The target is Ferp_1430, an archaeal protein of the UPF0147 family. The site is largely helical, with a cluster of arginines flanked by polar and acidic residues.

Target sequence: MNEALKNALDILNKIIHDDSVPRNVRRVASEIKEELSSGENIAVKAATAISTLEELSADPNLPMHVRTMIWNLTSQLERLAVE

Starting antibody Fv: VH: QVQLQESGPGLVKPSETLSLTCTVSGGSISSRNYYWGWIRQPPGKGLEWIGSIHSSGLTDYNPSLKSRVTISVDTSKNQFSLKMNSMTAADTAVYYCARLHEKPISPGSSQSYLFVDYWGQGTLVTVSS VL: QSALTQPPSVSGAPGQRVAISCTGSSANIGAGRYVHWYQQLPRTAPKLLIYGNNNRPSGVPDRFSGSQSGTSASLVITGLQPEDEADYFCQSDDQYSSAVVFGTGTKVTVL

Predicted starting complex, target first:
Amino acid sequence: MNEALKNALDILNKIIHDDSVPRNVRRVASEIKEELSSGENIAVKAATAISTLEELSADPNLPMHVRTMIWNLTSQLERLAVE
Amino acid sequence: QVQLQESGPGLVKPSETLSLTCTVSGGSISSRNYYWGWIRQPPGKGLEWIGSIHSSGLTDYNPSLKSRVTISVDTSKNQFSLKMNSMTAADTAVYYCARLHEKPISPGSSQSYLFVDYWGQGTLVTVSS
Amino acid sequence: QSALTQPPSVSGAPGQRVAISCTGSSANIGAGRYVHWYQQLPRTAPKLLIYGNNNRPSGVPDRFSGSQSGTSASLVITGLQPEDEADYFCQSDDQYSSAVVFGTGTKVTVL
Repeated sequence: MNEALKNALDILNKIIHDDSVPRNVRRVASEIKEELSSGENIAVKAATAISTLEELSADPNLPMHVRTMIWNLTSQLERLAVE
Repeated sequence: QVQLQESGPGLVKPSETLSLTCTVSGGSISSRNYYWGWIRQPPGKGLEWIGSIHSSGLTDYNPSLKSRVTISVDTSKNQFSLKMNSMTAADTAVYYCARLHEKPISPGSSQSYLFVDYWGQGTLVTVSS
Repeated sequence: QSALTQPPSVSGAPGQRVAISCTGSSANIGAGRYVHWYQQLPRTAPKLLIYGNNNRPSGVPDRFSGSQSGTSASLVITGLQPEDEADYFCQSDDQYSSAVVFGTGTKVTVL
């Protein structure tokens, strides 16, 4: 398994199971996890995920710790999108 | 138009497991803005949310019931289900399946609200020896 | 964990105005969470009446309206009709835990 993919899935699982993360952010994380777990078209799916996460990050009311999780996730997804 | 139909036994013995299925027609269970939920109503009493599931597998449960509830989805059958262990007489109720609509509070907000836009007909489950 | 508080019953004559309160806490309505309302006619499933505090879905008469202030919300029925006799439930949620919480329910009686 690609190390960036493993790290992305680990961060996604943390987001999904963290009750301090807003529900719709947890839903987006769950969708991204499902897509990446298929093993197909990973680079395209990672690029799509980055776009979705950037939209969520535009909310000034997003809790700072959630924003940090999203930045870390985006860093891993960027490595997947260039491959 | 979306329709929800509960199916399952109407009678469950104490300590046994309730198993209910909800069949969704007129719409896809995989639509991303919807959660699929179970809500119950003891006879003559109010409504209690049991839990919900998103087609991606994300689940949330009422904390008071979480230890004995499992909700699952089968996208190939356009169905979702409820299992509730260790049933007692206090669990006698009409059980509804429901579609919950998630909407952002404002465009681009990380905050959203969740309401029931479609209810099933309900099925009475009696827990009796 | 606590249900939203509603009066057990309200009544009015046909044509009159009735109001149903829904009181929550700083953890839900007071935190800006929206309130939704459901009508349940006898022996039927509930039906969505108002969502997002004050939005009426298609098919709901404009004599039904909703509002929210502080830790409370209100459903108002003007021009009360005999067919409005039903149970009414409010509902809110917690966007983090996804906990959905219903009100205790109000029976509306048309005199």

Binder residues are marked HC (heavy chain) or LC (light chain), and unmarked residues belong to the target. Numbering is sequential along each chain and follows no antibody scheme. All structures and effects on binding are computational predictions, not measurements.

At the start, HC Tyr35 lies against Arg23 and Arg27, and HC Glu102 forms salt bridges with both. LC Asp93 also pairs with Arg23, and HC Asp60 with Arg26.

## Candidate 1

With HC Arg32Tyr/LC Asp93Leu, the predicted affinity for the target falls sharply. Both original residues form salt bridges, HC Arg32 in CDR-H1 with Glu31 and LC Asp93 in CDR-L3 with Arg23. Their neutral replacements hardly reach these partners, and HC Glu102 also loses its bridge to Arg23. Although HC Asp60 gains one, lost charge pairing is the likely cost.

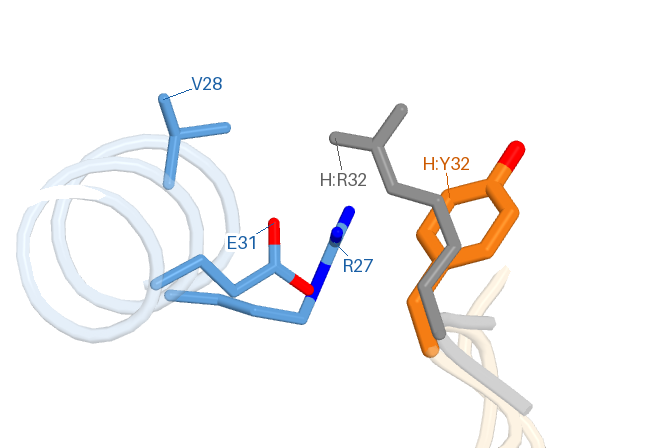
HC Arg32Tyr beside Arg27 and Glu31, with the old side chain gray, the new one orange and target residues blue. These views use one predicted model apiece and draw its polar contacts as dashes; the description keeps to bonds found in a majority of the models.

## Candidate 2

With HC His54Tyr, modelling suggests the binder may well bind much as before. In CDR-H2, either ring rests against Arg27 and Glu31, and tyrosine adds a hydrogen bond to Glu31. Losses elsewhere, including a backbone hydrogen bond between HC Ser110 and Asn24, may offset this. The starting design is retained.

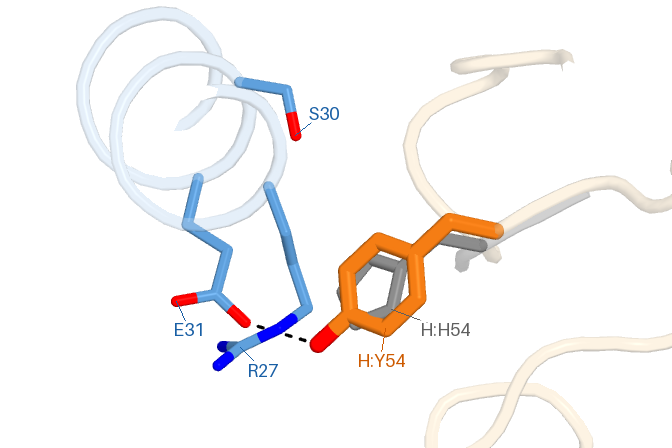
HC His54Tyr with Arg27, Ser30 and Glu31.

## Candidate 3

Next to the best design so far, the HC Tyr35Asp variant is predicted to bind far worse. Aspartate in CDR-H1 might seem a good match for Arg23 and Arg27, but it removes the broad ring that lies against them, which probably matters more than added charge. The variant cannot be placed reliably on the target, so its contacts are unknown.

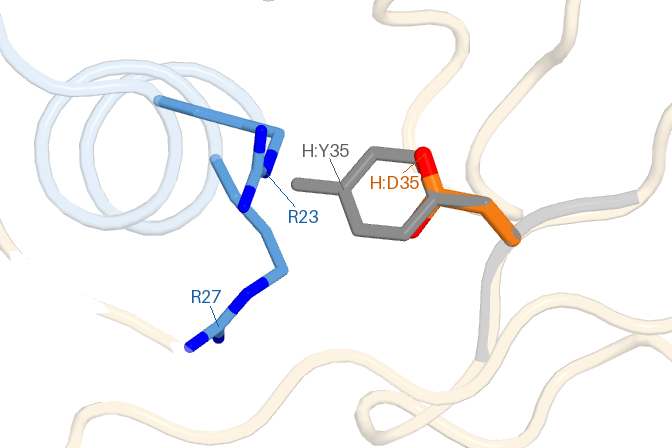
HC Tyr35Asp laid onto the earlier design's pose, near Arg23 and Arg27.

## Candidate 4

With HC Tyr113Asp/LC Asp93Thr, the computed affinity falls. HC Tyr113 in CDR-H3 only grazes Arg23, and aspartate there finds no lasting partner. Threonine at LC 93 gives up the salt bridge to Arg23, as leucine does. That shared loss suggests the carboxylate matters, although neither candidate isolates it.

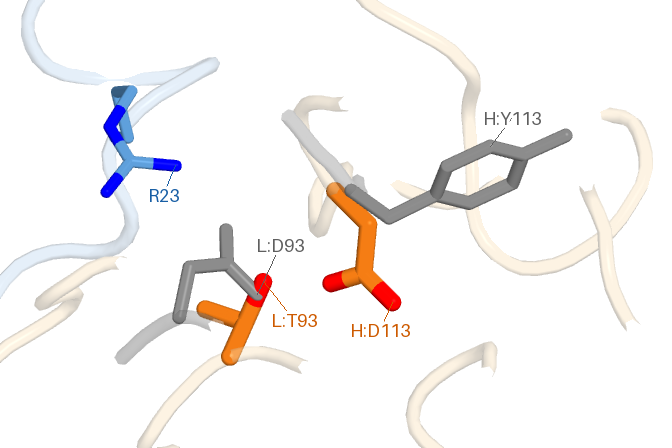
LC Asp93Thr and HC Tyr113Asp around Arg23.

## Candidate 5

With HC Ser56Thr/HC Ser112Asp, the binder is expected to bind more avidly. Threonine in CDR-H2 keeps a hydrogen bond to Ser30 and extends the packing to Glu34. In CDR-H3, aspartate trades serine's hydrogen bonds to Arg23 for a salt bridge and settles against Asn24, while HC Glu102 relinquishes both roles. The extra methyl group, the new charge or both may account for the gain. Both replacements are carried forward.

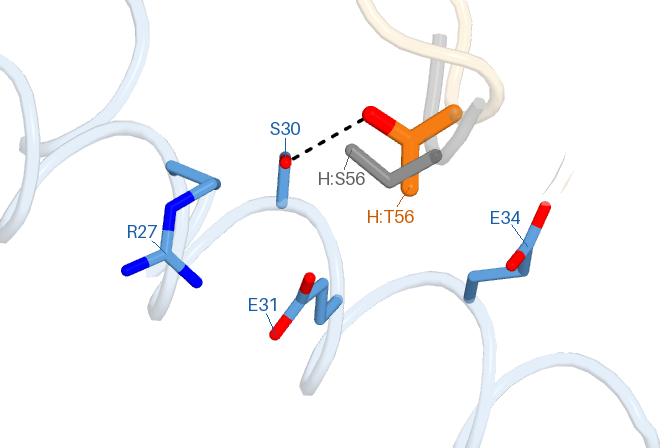
HC Ser56Thr with Ser30, Glu31 and Glu34.

## Candidate 6

Next to the best design so far, the HC His54Tyr variant is predicted to bind better. Tyrosine again lies against Arg27 and hydrogen-bonds to Glu31, but this time no other contact is lost. The contrast with candidate 2 suggests that its value depends on the surrounding residues. The replacement is kept.

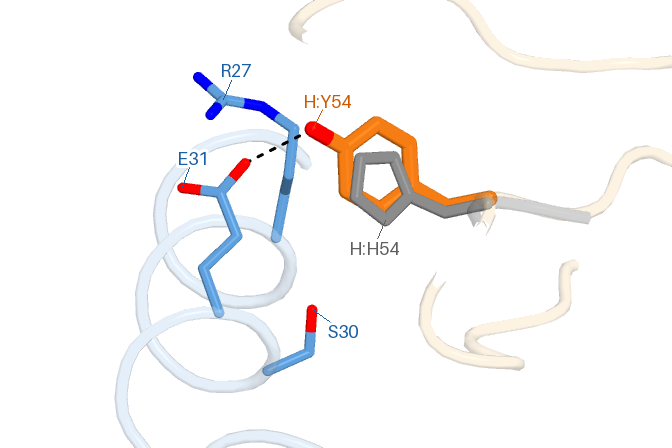
HC His54Tyr beside Arg27, Ser30 and Glu31.

## Candidate 7

With HC Tyr35Trp/HC Ser106Tyr, the modelled affinity rises. Tryptophan keeps an aromatic surface against Arg23, though not against Arg27. In CDR-H3, HC Ser106 has no stable contact, whereas the longer tyrosine reaches Asp59 and Asn61 and hydrogen-bonds to both. The two contributions cannot be separated, and both replacements are carried forward.

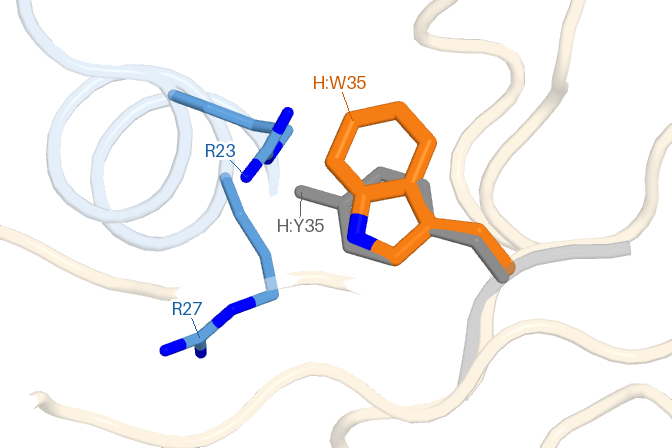
HC Tyr35Trp with Arg23 and Arg27.

## Candidate 8

With HC Tyr54Phe/LC Asp93Tyr, the prediction is that the binder may well bind less avidly. Phenylalanine preserves the ring contacts but lacks the hydroxyl that bonds to Glu31. Tyrosine at LC 93 still touches Arg23, offering a neutral hydrogen bond in place of a salt bridge. Either loss could explain the decline.

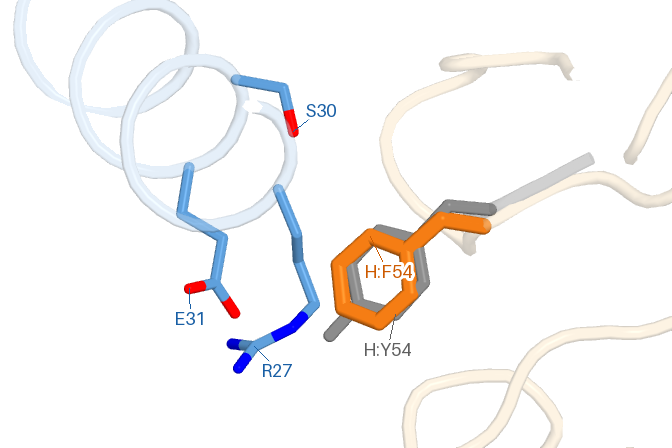
HC Tyr54Phe near Arg27, Ser30 and Glu31.

## Candidate 9

Next to the best design so far, the HC Ser109Gly variant is computed to bind about equally well. This CDR-H3 position holds Asn24 through a backbone hydrogen bond, which survives removal of the side chain. HC Tyr106 loses its contacts with Asp59 and Asn61, so these may be dispensable, or offset by new packing of HC Ser110 against Asp59. The replacement is not kept.

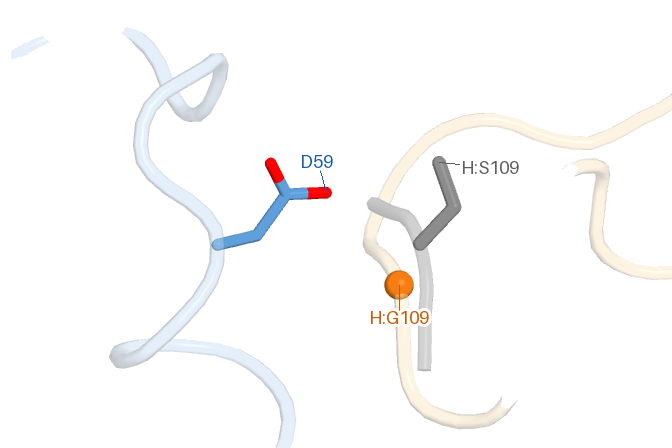
HC Ser109Gly with Asp59.

## Candidate 10

With HC Tyr54Trp, the predicted affinity stays about where it was. Tryptophan also combines a ring with a hydrogen-bond donor, and it reproduces the contacts with Arg27 and Glu31. Its extra bulk appears to add little, and tyrosine stays.

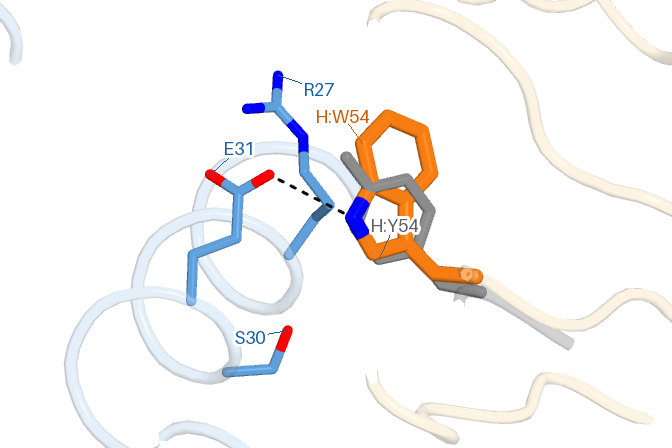
HC Tyr54Trp beside Arg27, Ser30 and Glu31.

## Candidate 11

With HC Glu102Tyr/HC Ser109Asn, the binder is expected to bind less avidly. Within CDR-H3, tyrosine exchanges the salt bridge to Arg27 for contact with Arg23 and a hydrogen bond to the Asn24 backbone. Asparagine leaves Asn24 for Asp59 and Asn61, which HC Tyr106 no longer engages. The new contacts apparently fail to make up for those they replace.

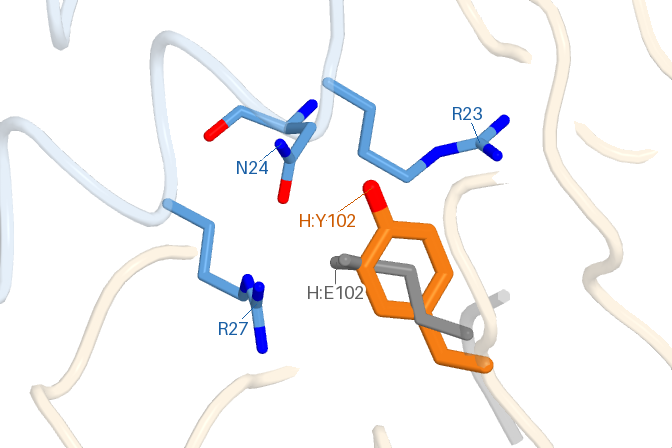
HC Glu102Tyr with Arg23, Asn24 and Arg27.

## Candidate 12

Next to the best design so far, the HC Asp60Glu/HC Ser110Arg variant is predicted to bind worse. The longer glutamate in CDR-H2 bridges to Arg23 as well as Arg26. In CDR-H3, however, arginine forms no salt bridge with Asp59 and forfeits serine's hydrogen bonds to it, along with the contact with Leu62. HC Tyr106 also disengages. A poor fit for the bulky arginine is plausible, though it is not tested alone.

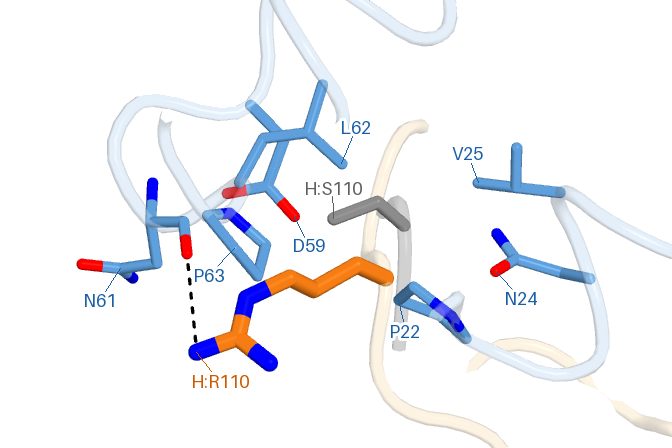
HC Ser110Arg among Asn24, Asp59, Asn61 and Leu62.

## Candidate 13

With HC Gln111Glu, the computed affinity is essentially unchanged. Glutamine at this CDR-H3 position only brushes Pro22, Asn24 and Pro63, and glutamate is similarly peripheral to Asn24 and Asp59. The added charge finds no partner and is not carried forward.

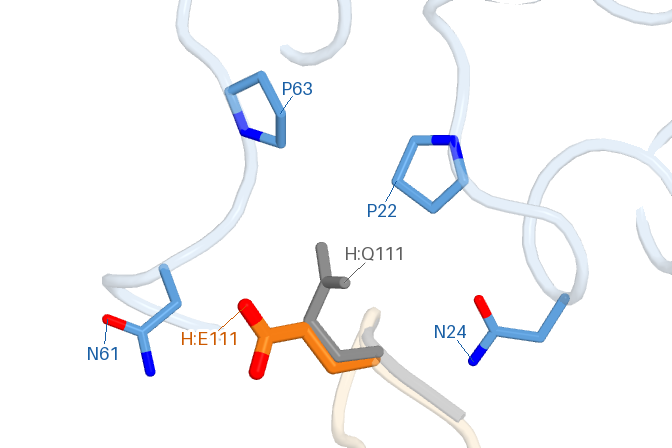
HC Gln111Glu near Pro22, Asn24, Asn61 and Pro63.

## Candidate 14

With HC Asp60Tyr/HC Glu102Asn, modelling suggests the binder may well bind much as before. The salt bridges to Arg26 and Arg27 both disappear, and asparagine makes little contact. Tyrosine, however, lies along Arg23 and Arg26 and hydrogen-bonds to the latter, while HC Trp35 gains contact with Arg27. Aromatic packing may therefore compensate for the lost charges. Neither replacement is kept.

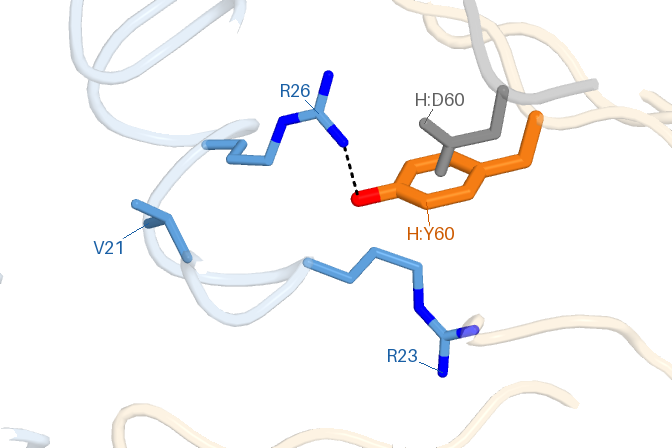
HC Asp60Tyr with Val21, Arg23 and Arg26.

## Candidate 15

Next to the best design so far, the HC Tyr54Asn/HC Ser109Arg variant is predicted to bind far worse. The small asparagine loses the packing against Arg27 and Glu31 and the hydrogen bond to Glu31. Arginine keeps the backbone bond to Asn24 and gains a salt bridge with Glu55, while HC Tyr106 lets go of Asp59. Loss of the ring at HC 54 is a likely cause, but the arginine may contribute.

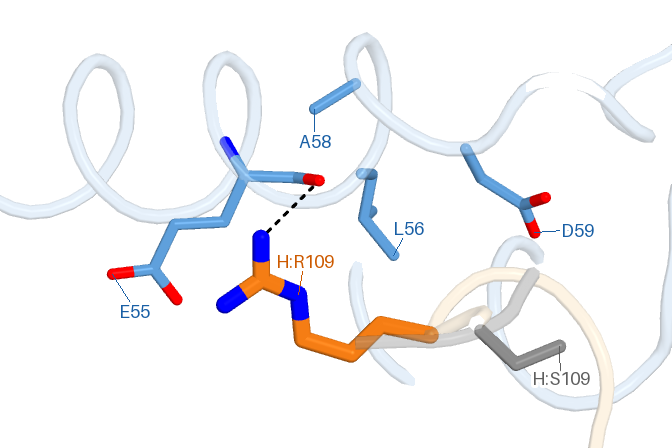
HC Ser109Arg beside Glu55, Leu56 and Asp59.

## The best design and what the target favors

The best design overall is candidate 7, which carries HC Tyr35Trp/His54Tyr/Ser56Thr/Ser106Tyr/Ser112Asp and an unchanged light chain. It is predicted to bind far better than the start, and its interface is modelled with confidence.

Final sequence: VH: QVQLQESGPGLVKPSETLSLTCTVSGGSISSRNYWWGWIRQPPGKGLEWIGSIYSTGLTDYNPSLKSRVTISVDTSKNQFSLKMNSMTAADTAVYYCARLHEKPIYPGSSQDYLFVDYWGQGTLVTVSS VL: QSALTQPPSVSGAPGQRVAISCTGSSANIGAGRYVHWYQQLPRTAPKLLIYGNNNRPSGVPDRFSGSQSGTSASLVITGLQPEDEADYFCQSDDQYSSAVVFGTGTKVTVL

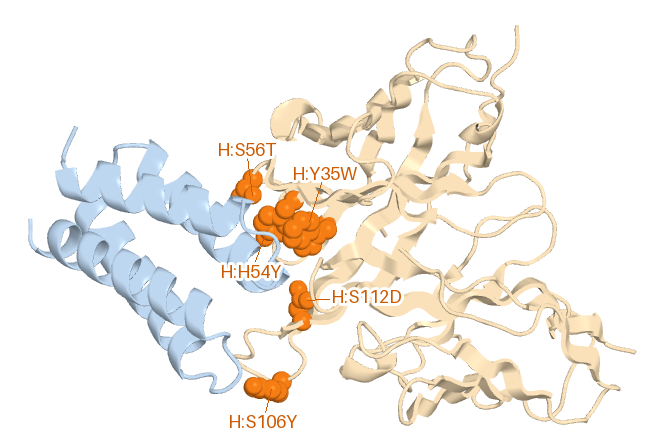
The final complex, with the target pale blue, the binder pale orange and side chains that differ from the start as orange spheres.

The predictions favor a binder that meets the target's arginines with both carboxylates and broad packing surfaces. Arg23 is central, paired with aspartates at LC 93 and HC 112 and flanked by an aromatic ring at HC 35 and by HC Leu114. HC Leu58 covers Arg26 and Arg27, whose acidic partners at HC 60 and HC 102 appear more negotiable when aromatic contacts take over.

Along the helix, HC 54 is best served by a ring with a hydrogen-bond donor for Glu31, either tyrosine or tryptophan. HC Arg32 pairs with the same glutamate, and HC Thr56 bonds to Ser30. Near Asp59, the favored design uses neutral donors, serine at HC 110 and tyrosine at HC 106, although the tyrosine's contacts may not be essential.

The predictions argue against replacing the ring at HC 35 with a small acid. On the less direct evidence of paired replacements, they also disfavor neutralizing LC Asp93, removing the ring at HC 54, and placing larger side chains at HC 109 or HC 110.